Q: The target is a type II toxin-antitoxin system RelE/ParE family toxin from Pseudonocardiaceae: MTYSVKVLRPARKVLEKLARAQPKHAEAIEDAIEDLAEEPRPRCGKPLTGVPGVWRIRVGGYRVCYTINDGELLVLVVTISTRDDVYQMLRRYLGQ

The starting antibody Fv, numbered sequentially along its heavy (H:) and light (L:) chains, is: VH: QVQLQQSGSELVRPGASVKLSCKASGYTFTRYYMHWVKQRPGQGLEWIGTIHPRLGATYYDEKFKNKATLTVDTSSSTAFMQLSSLTSEDSAVYFCTRQHVFGGPIDDKNYWGQGTLVTVSA VL: QAVVTQESALTTSPGETVTLTCRSSTGAVTTGYDANWVQEKPDHFFTGLIGDTNDRYPGVPARFSGSLIGHKAALTITGAQTEDESVYFCALYYNLRFVFGGGTKLTVL

A: All the structures and binding effects discussed here are computed predictions, not measurements.

Q: Does L:D34N favour or disfavour binding?

A: It is predicted to do neither. L:Asp34 forms a salt bridge with target Lys6, while the neutral asparagine makes no lasting contact. That charge pair appears dispensable, and the starting design remains the incumbent.

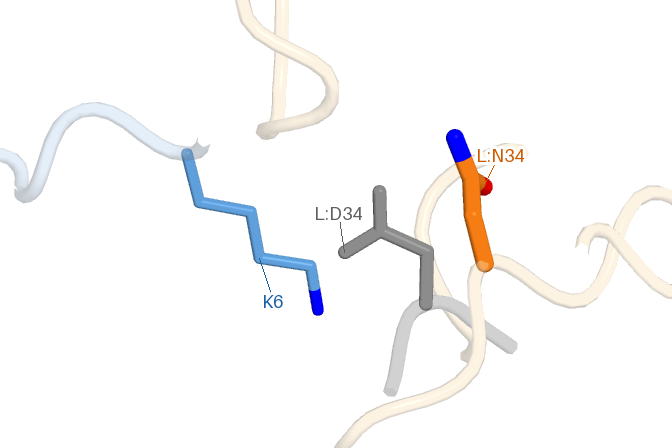
L:D34N beside target Lys6, with the old side chain gray, the new one orange and target residues blue. Here and below, any dashes link polar atoms that lie close in one sampled model; the text follows the consensus of the predictions, so the two can differ.

Q: Does H:G103K + L:Y33R + L:L96N weaken or strengthen binding?

A: It weakens predicted binding, so the incumbent stays. H:Gly103 loses its backbone hydrogen bond to target Arg12, as does H:Pro105. L:Arg33 finds no partner, and L:Asn96 hydrogen-bonds to the backbone of target Thr2. Added positive charge near target Lys6 and Arg12 may be unwelcome, though no mutation is isolated.

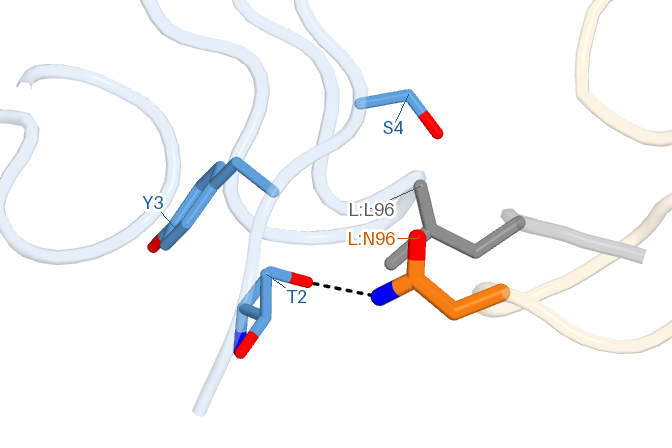
L:L96N near target Thr2, Tyr3 and Ser4.

Q: Suppose L:Y94G + L:L96N were present. Would this be a poorer binder?

A: No, a better one in the predictions, and it becomes the incumbent. Replacing L:Leu96 with asparagine keeps contact with target Ser4 and adds a hydrogen bond to the Thr2 backbone. Neither tyrosine nor glycine at L:94 engages the target, so any effect there is probably indirect. The pair shares the credit.

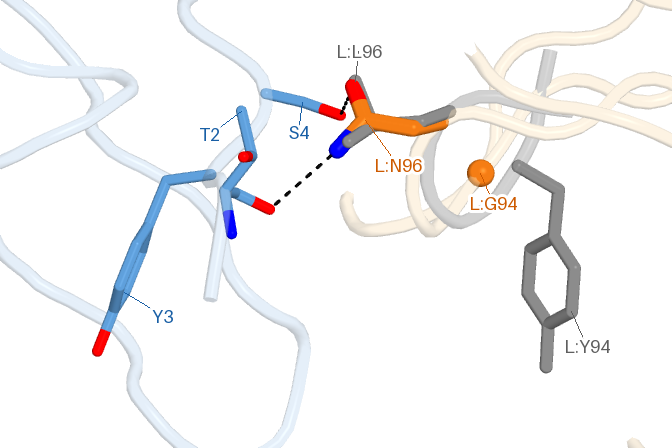
L:Y94G + L:L96N near target Thr2, Tyr3 and Ser4.

Q: Comment on H:A57L + H:G104I + L:N96F.

A: It favours binding in the model, and all three mutations carry forward. The binder shifts somewhat. H:Leu57 rests against target Thr2, and H:Ile104 lies along helical Arg12, Leu15 and Glu16, where glycine only grazed Arg12. L:Phe96 gives up the asparagine's hydrogen bond but covers strand residues Ser4, Val5 and Leu74. Together they plausibly bury more nonpolar surface.

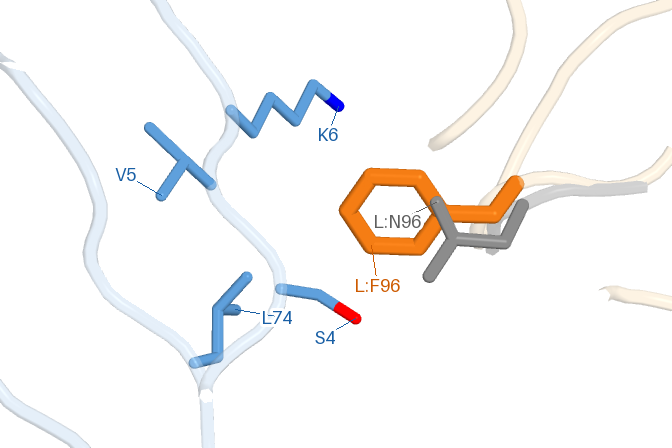
L:N96F with target Ser4, Val5, Lys6 and Leu74, the old binder overlaid on the new pose.

Q: Is binding weaker or stronger with H:F102L?

A: Stronger, by prediction, making this the incumbent. Like the phenylalanine, this CDR-H3 leucine sits between target strand residue Val7 and helical Glu30, Ile33 and Glu34, though it no longer reaches Leu15. Its neighbours H:Val101 and H:Ile104 gain contact with target Glu34 and Glu30, respectively. The smaller side chain may let the loop settle more snugly.

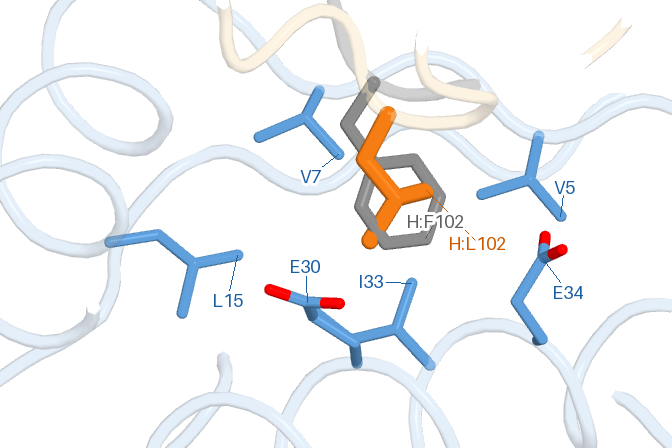
H:F102L among target Val5, Val7, Leu15, Glu30, Ile33 and Glu34.

Q: Would H:Y59A + H:V101I + L:D55P make a poorer binder?

A: Yes, a far poorer one is predicted. H:Ile101 adds contact with target Glu30, but H:Ala59 cannot make the tyrosine's hydrogen bond to target Ser4. L:Pro55 also forfeits the aspartate's salt bridges to target Arg9 and Lys13. Those polar losses probably outweigh the extra packing, and the candidate is dropped.

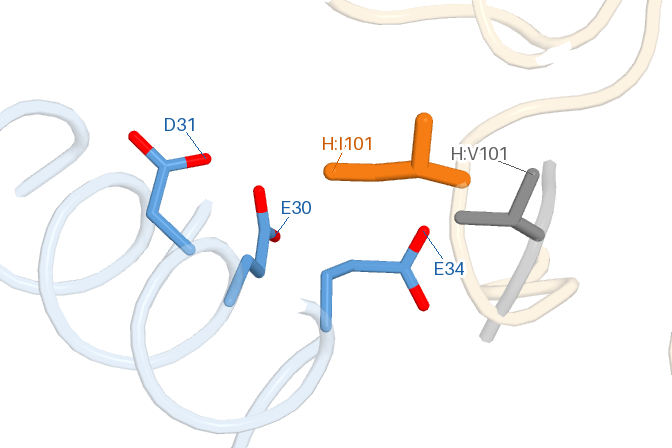
H:V101I beside target Glu30, Asp31 and Glu34.

Q: Does H:L55M + H:L102G + H:I104L favour binding?

A: It strongly disfavours predicted binding. The binder docks differently: H:Met55 meets target Glu27 and Asp31 instead of Thr2, Ala37 and Glu38, while H:Gly102 and H:Leu104 end up by target Arg58. Removing the side chain at H:102 plausibly uproots CDR-H3, though the other mutations may contribute. The incumbent stands.

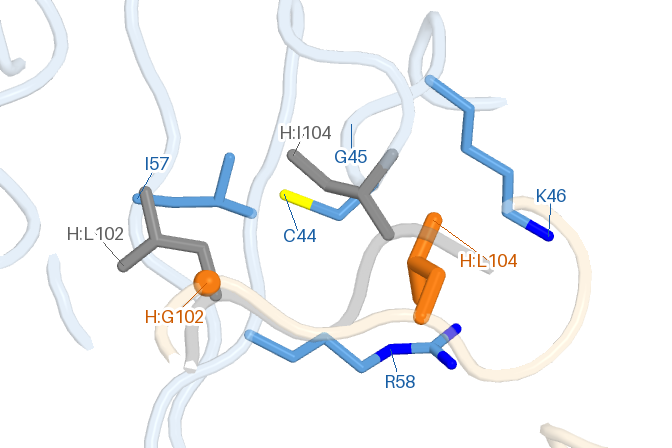
H:L102G + H:I104L near target Cys44, Gly45 and Arg58, the old binder overlaid on the new pose.

Q: Does H:L55E + H:L57E strengthen or weaken binding?

A: It greatly weakens computed binding and is set aside. The CDR-H2 leucines cover target Thr2, with H:Leu55 also reaching Ala37 and Glu38. The candidate has no reliably predicted placement, so its contacts cannot be read. Glutamates would, however, replace nonpolar packing with negative charge beside an acidic helix.

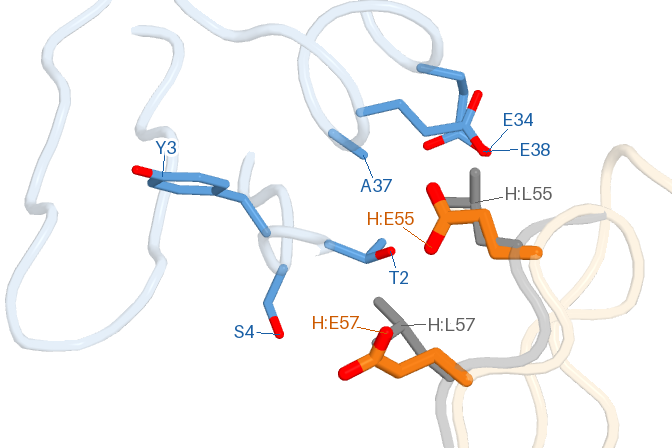
H:L55E + H:L57E overlaid on the incumbent's pose, near target Thr2, Glu34, Ala37 and Glu38.

Q: Suppose the binder carried H:H52Y + H:L57N. Would it be poorer?

A: Yes, in the model, so nothing carries forward. H:Tyr52 preserves the histidine's hydrogen bond to target Glu34, and H:Asn57 hydrogen-bonds to target Thr2 where leucine lay against it. H:Leu55 loses target Ala37. The new polar contact may not repay the lost packing, or the bulkier tyrosine may unsettle the loop.

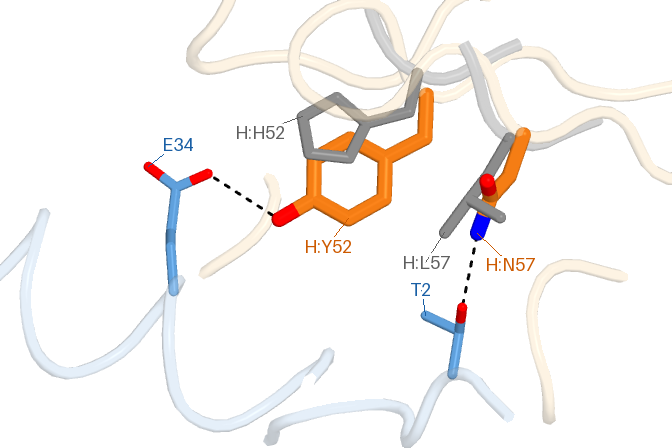
H:H52Y + H:L57N with target Thr2 and Glu34, the old binder overlaid on the new pose.

Q: Comment on whether L:F96Y favours or disfavours binding.

A: It is predicted to disfavour it heavily, leaving the incumbent in place. Tyrosine retains target Ser4 but loses Val5 and Leu74, and the hydrogen bond from H:Tyr59 to Ser4 disappears. The shorter asparagine was accommodated earlier, so polarity alone is an unlikely cause. More probably, a hydroxyl at the ring's tip does not fit against these strands.

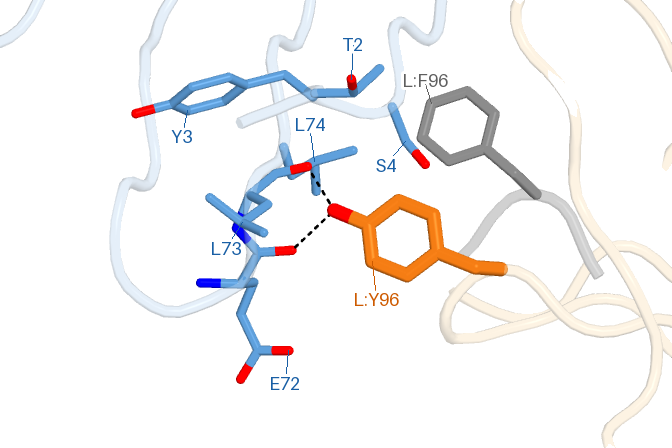
L:F96Y near target Thr2, Ser4 and Leu74, the old binder overlaid on the new pose.

Q: Does H:L57V + H:I104P weaken or strengthen binding?

A: It weakens modelled binding sharply and is not kept. The binder adopts another orientation, with H:Val57 at target Lys24 instead of Thr2. H:Pro104 contacts target Arg58, abandoning the isoleucine's place on Leu15, Glu16 and Glu30. Proline may distort CDR-H3, while the shorter valine may loosen the hold of CDR-H2.

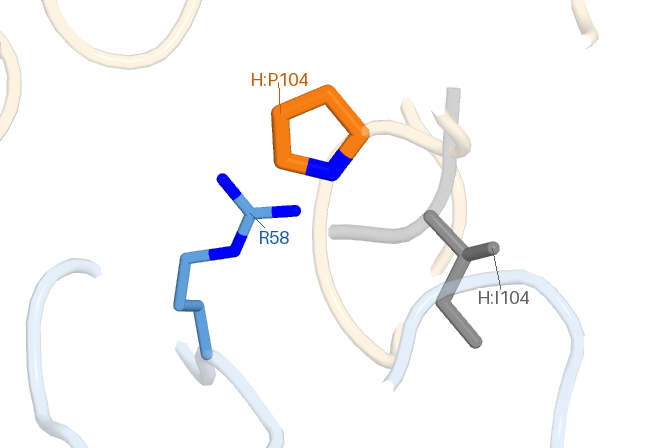
H:I104P beside target Arg58, the old binder overlaid on the new pose.

Q: With H:H52F + L:D34R, would the binder be poorer?

A: Yes, much poorer by prediction, and the incumbent remains. H:Phe52 touches target Glu34 but cannot hydrogen-bond to it as histidine does. L:Arg34 finds no partner and puts positive charge where aspartate skirted target Arg12. The binder shifts, and either mutation could be responsible.

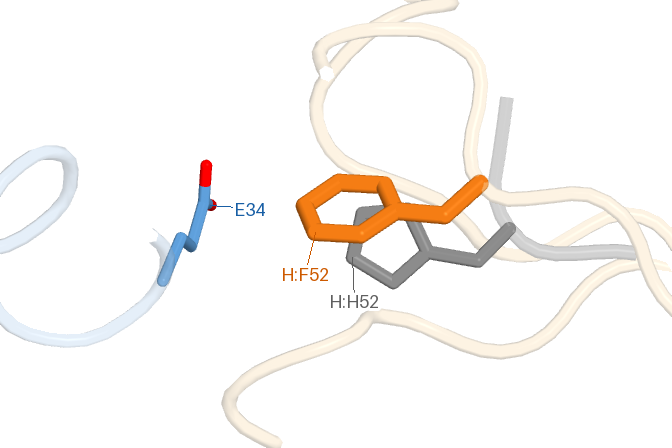
H:H52F beside target Glu34.

Q: Is H:L102I + L:G32Y + L:D34V favourable for binding?

A: It is strongly unfavourable in the predictions and is discarded. H:Ile102 keeps target Val7 and Glu30 and gains Leu15, but loses Ile33 and Glu34. L:Tyr32 makes no stable contact, and L:Val34 only brushes target Lys6. The binder shifts, pulling H:Leu55 off target Ala37 and Glu38. Isoleucine's branching near the backbone may suit this site poorly, but the CDR-L1 mutations cloud that reading.

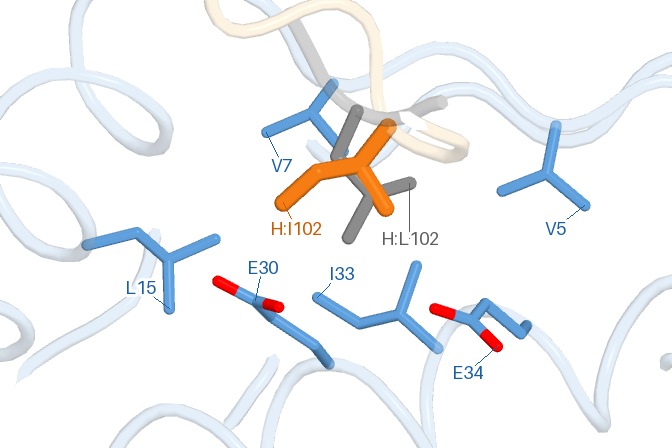
H:L102I among target Val5, Val7, Leu15, Glu30, Ile33 and Glu34.

Q: Does L:D52G strengthen binding or weaken it?

A: It weakens predicted binding greatly, so the aspartate stays. In CDR-L2, L:Asp52 forms salt bridges with target Arg9 and Arg12, plus a backbone hydrogen bond to Arg9. Glycine retains none of this. H:Leu55 and H:Leu57 lose packing too, suggesting that this charge helps position the whole Fv.

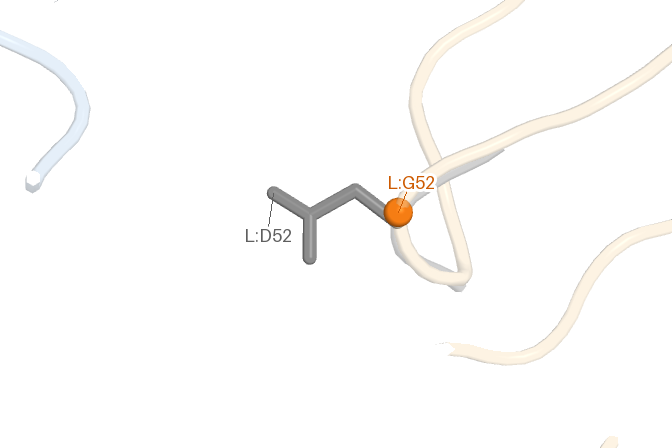
L:D52G with the old binder overlaid on the new pose and no target residue near enough to draw.

Q: Suppose H:G103D + H:I104Y + L:D52Q were present. Would binding be poorer?

A: Yes, the model makes it far poorer, and the incumbent holds. All three new residues merely graze target Arg12, so H:Asp103 gains no salt bridge. H:Tyr104 loses the isoleucine's fit against target Leu15, Glu16 and Glu30. Neutral L:Gln52 loses the arginine pairings, consistent with a need for negative charge there.

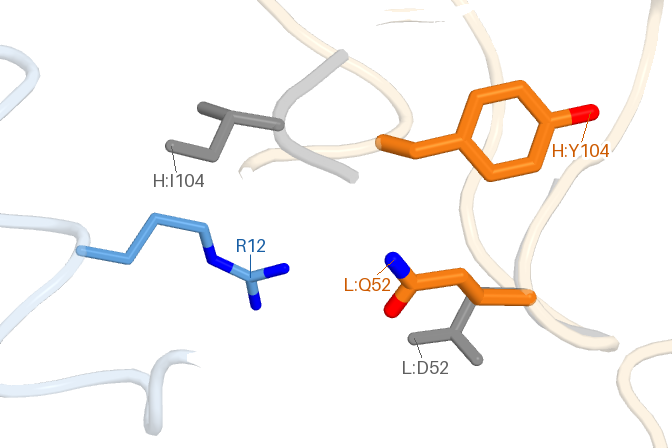
H:I104Y + L:D52Q near target Arg12, the old binder overlaid on the new pose.

Q: Comment on the effect of H:L55P on binding.

A: It disfavours computed binding and is not adopted. Proline still touches target Thr2 but loses Ala37 and Glu38. H:Leu57 gains contact with target Ser4, and H:Arg54 a salt bridge to target Asp31, apparently without compensating. Leucine's reach seems useful for spanning the target's N-terminus and the end of the helix.

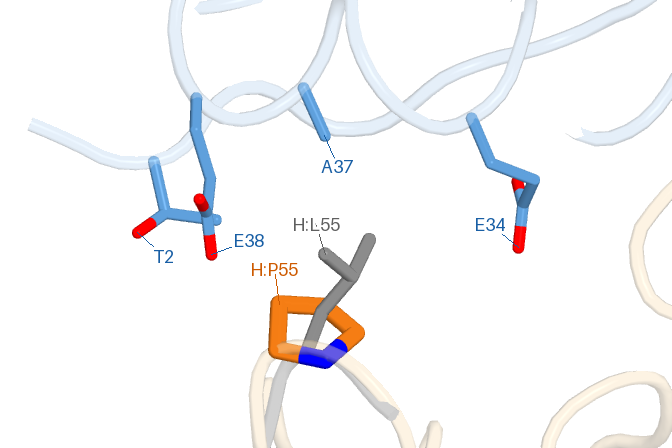
H:L55P near target Thr2, Glu34, Ala37 and Glu38.

Q: Does H:L57F + L:D52Y weaken or strengthen binding?

A: It is expected to weaken it greatly, and the incumbent is unchanged. H:Phe57 rests on target Thr2 as leucine does. L:Tyr52 lies against target Arg12 but makes no salt bridge to it or to Arg9. Given the result for L:D52G alone, the missing charge is the likelier cause.

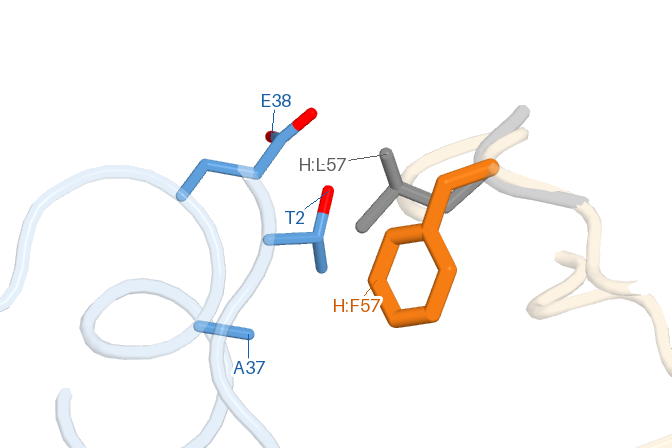
H:L57F near target Thr2, Ala37 and Glu38, the old binder overlaid on the new pose.

Q: Which design is best overall?

A: The incumbent carrying H:A57L + H:F102L + H:G104I + L:Y94G + L:L96F. It has a confidently modelled interface and is predicted to bind far better than the start: VH: QVQLQQSGSELVRPGASVKLSCKASGYTFTRYYMHWVKQRPGQGLEWIGTIHPRLGLTYYDEKFKNKATLTVDTSSSTAFMQLSSLTSEDSAVYFCTRQHVLGIPIDDKNYWGQGTLVTVSA VL: QAVVTQESALTTSPGETVTLTCRSSTGAVTTGYDANWVQEKPDHFFTGLIGDTNDRYPGVPARFSGSLIGHKAALTITGAQTEDESVYFCALYGNFRFVFGGGTKLTVL

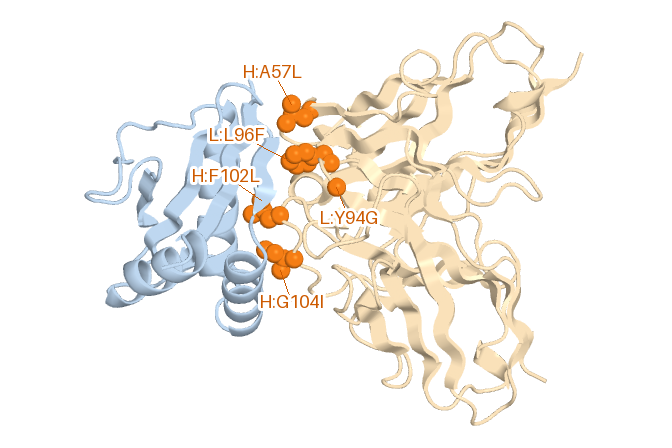
The final complex, with the target pale blue, the binder pale orange and side chains that differ from the start as orange spheres.

Q: What does this target want from a binder?

A: The predictions favour well-fitted nonpolar side chains flanked by complementary charges. In CDR-H3, they favour leucine at H:102 between target Val7 and Ile33, and isoleucine at H:104 against target Leu15. Leucines at H:55 and H:57 cover target Thr2, and phenylalanine at L:96 lies on target Val5 and Leu74.

The target's basic patch of Arg9, Arg12 and Lys13 suits aspartates at L:52 and L:55, with the clearest evidence for L:52. Its acidic helix is met by H:Arg31, H:Arg54 and a hydrogen bond from H:His52, while H:Tyr59 hydrogen-bonds to target Ser4.

The predictions argue against removing the charge at L:52, extending the L:96 ring with a hydroxyl, or placing proline at H:55. Less certainly, since these come in combinations, they disfavour glutamates at H:55 and H:57, glycine at H:102, proline or tyrosine at H:104, and added positive charge facing the basic patch.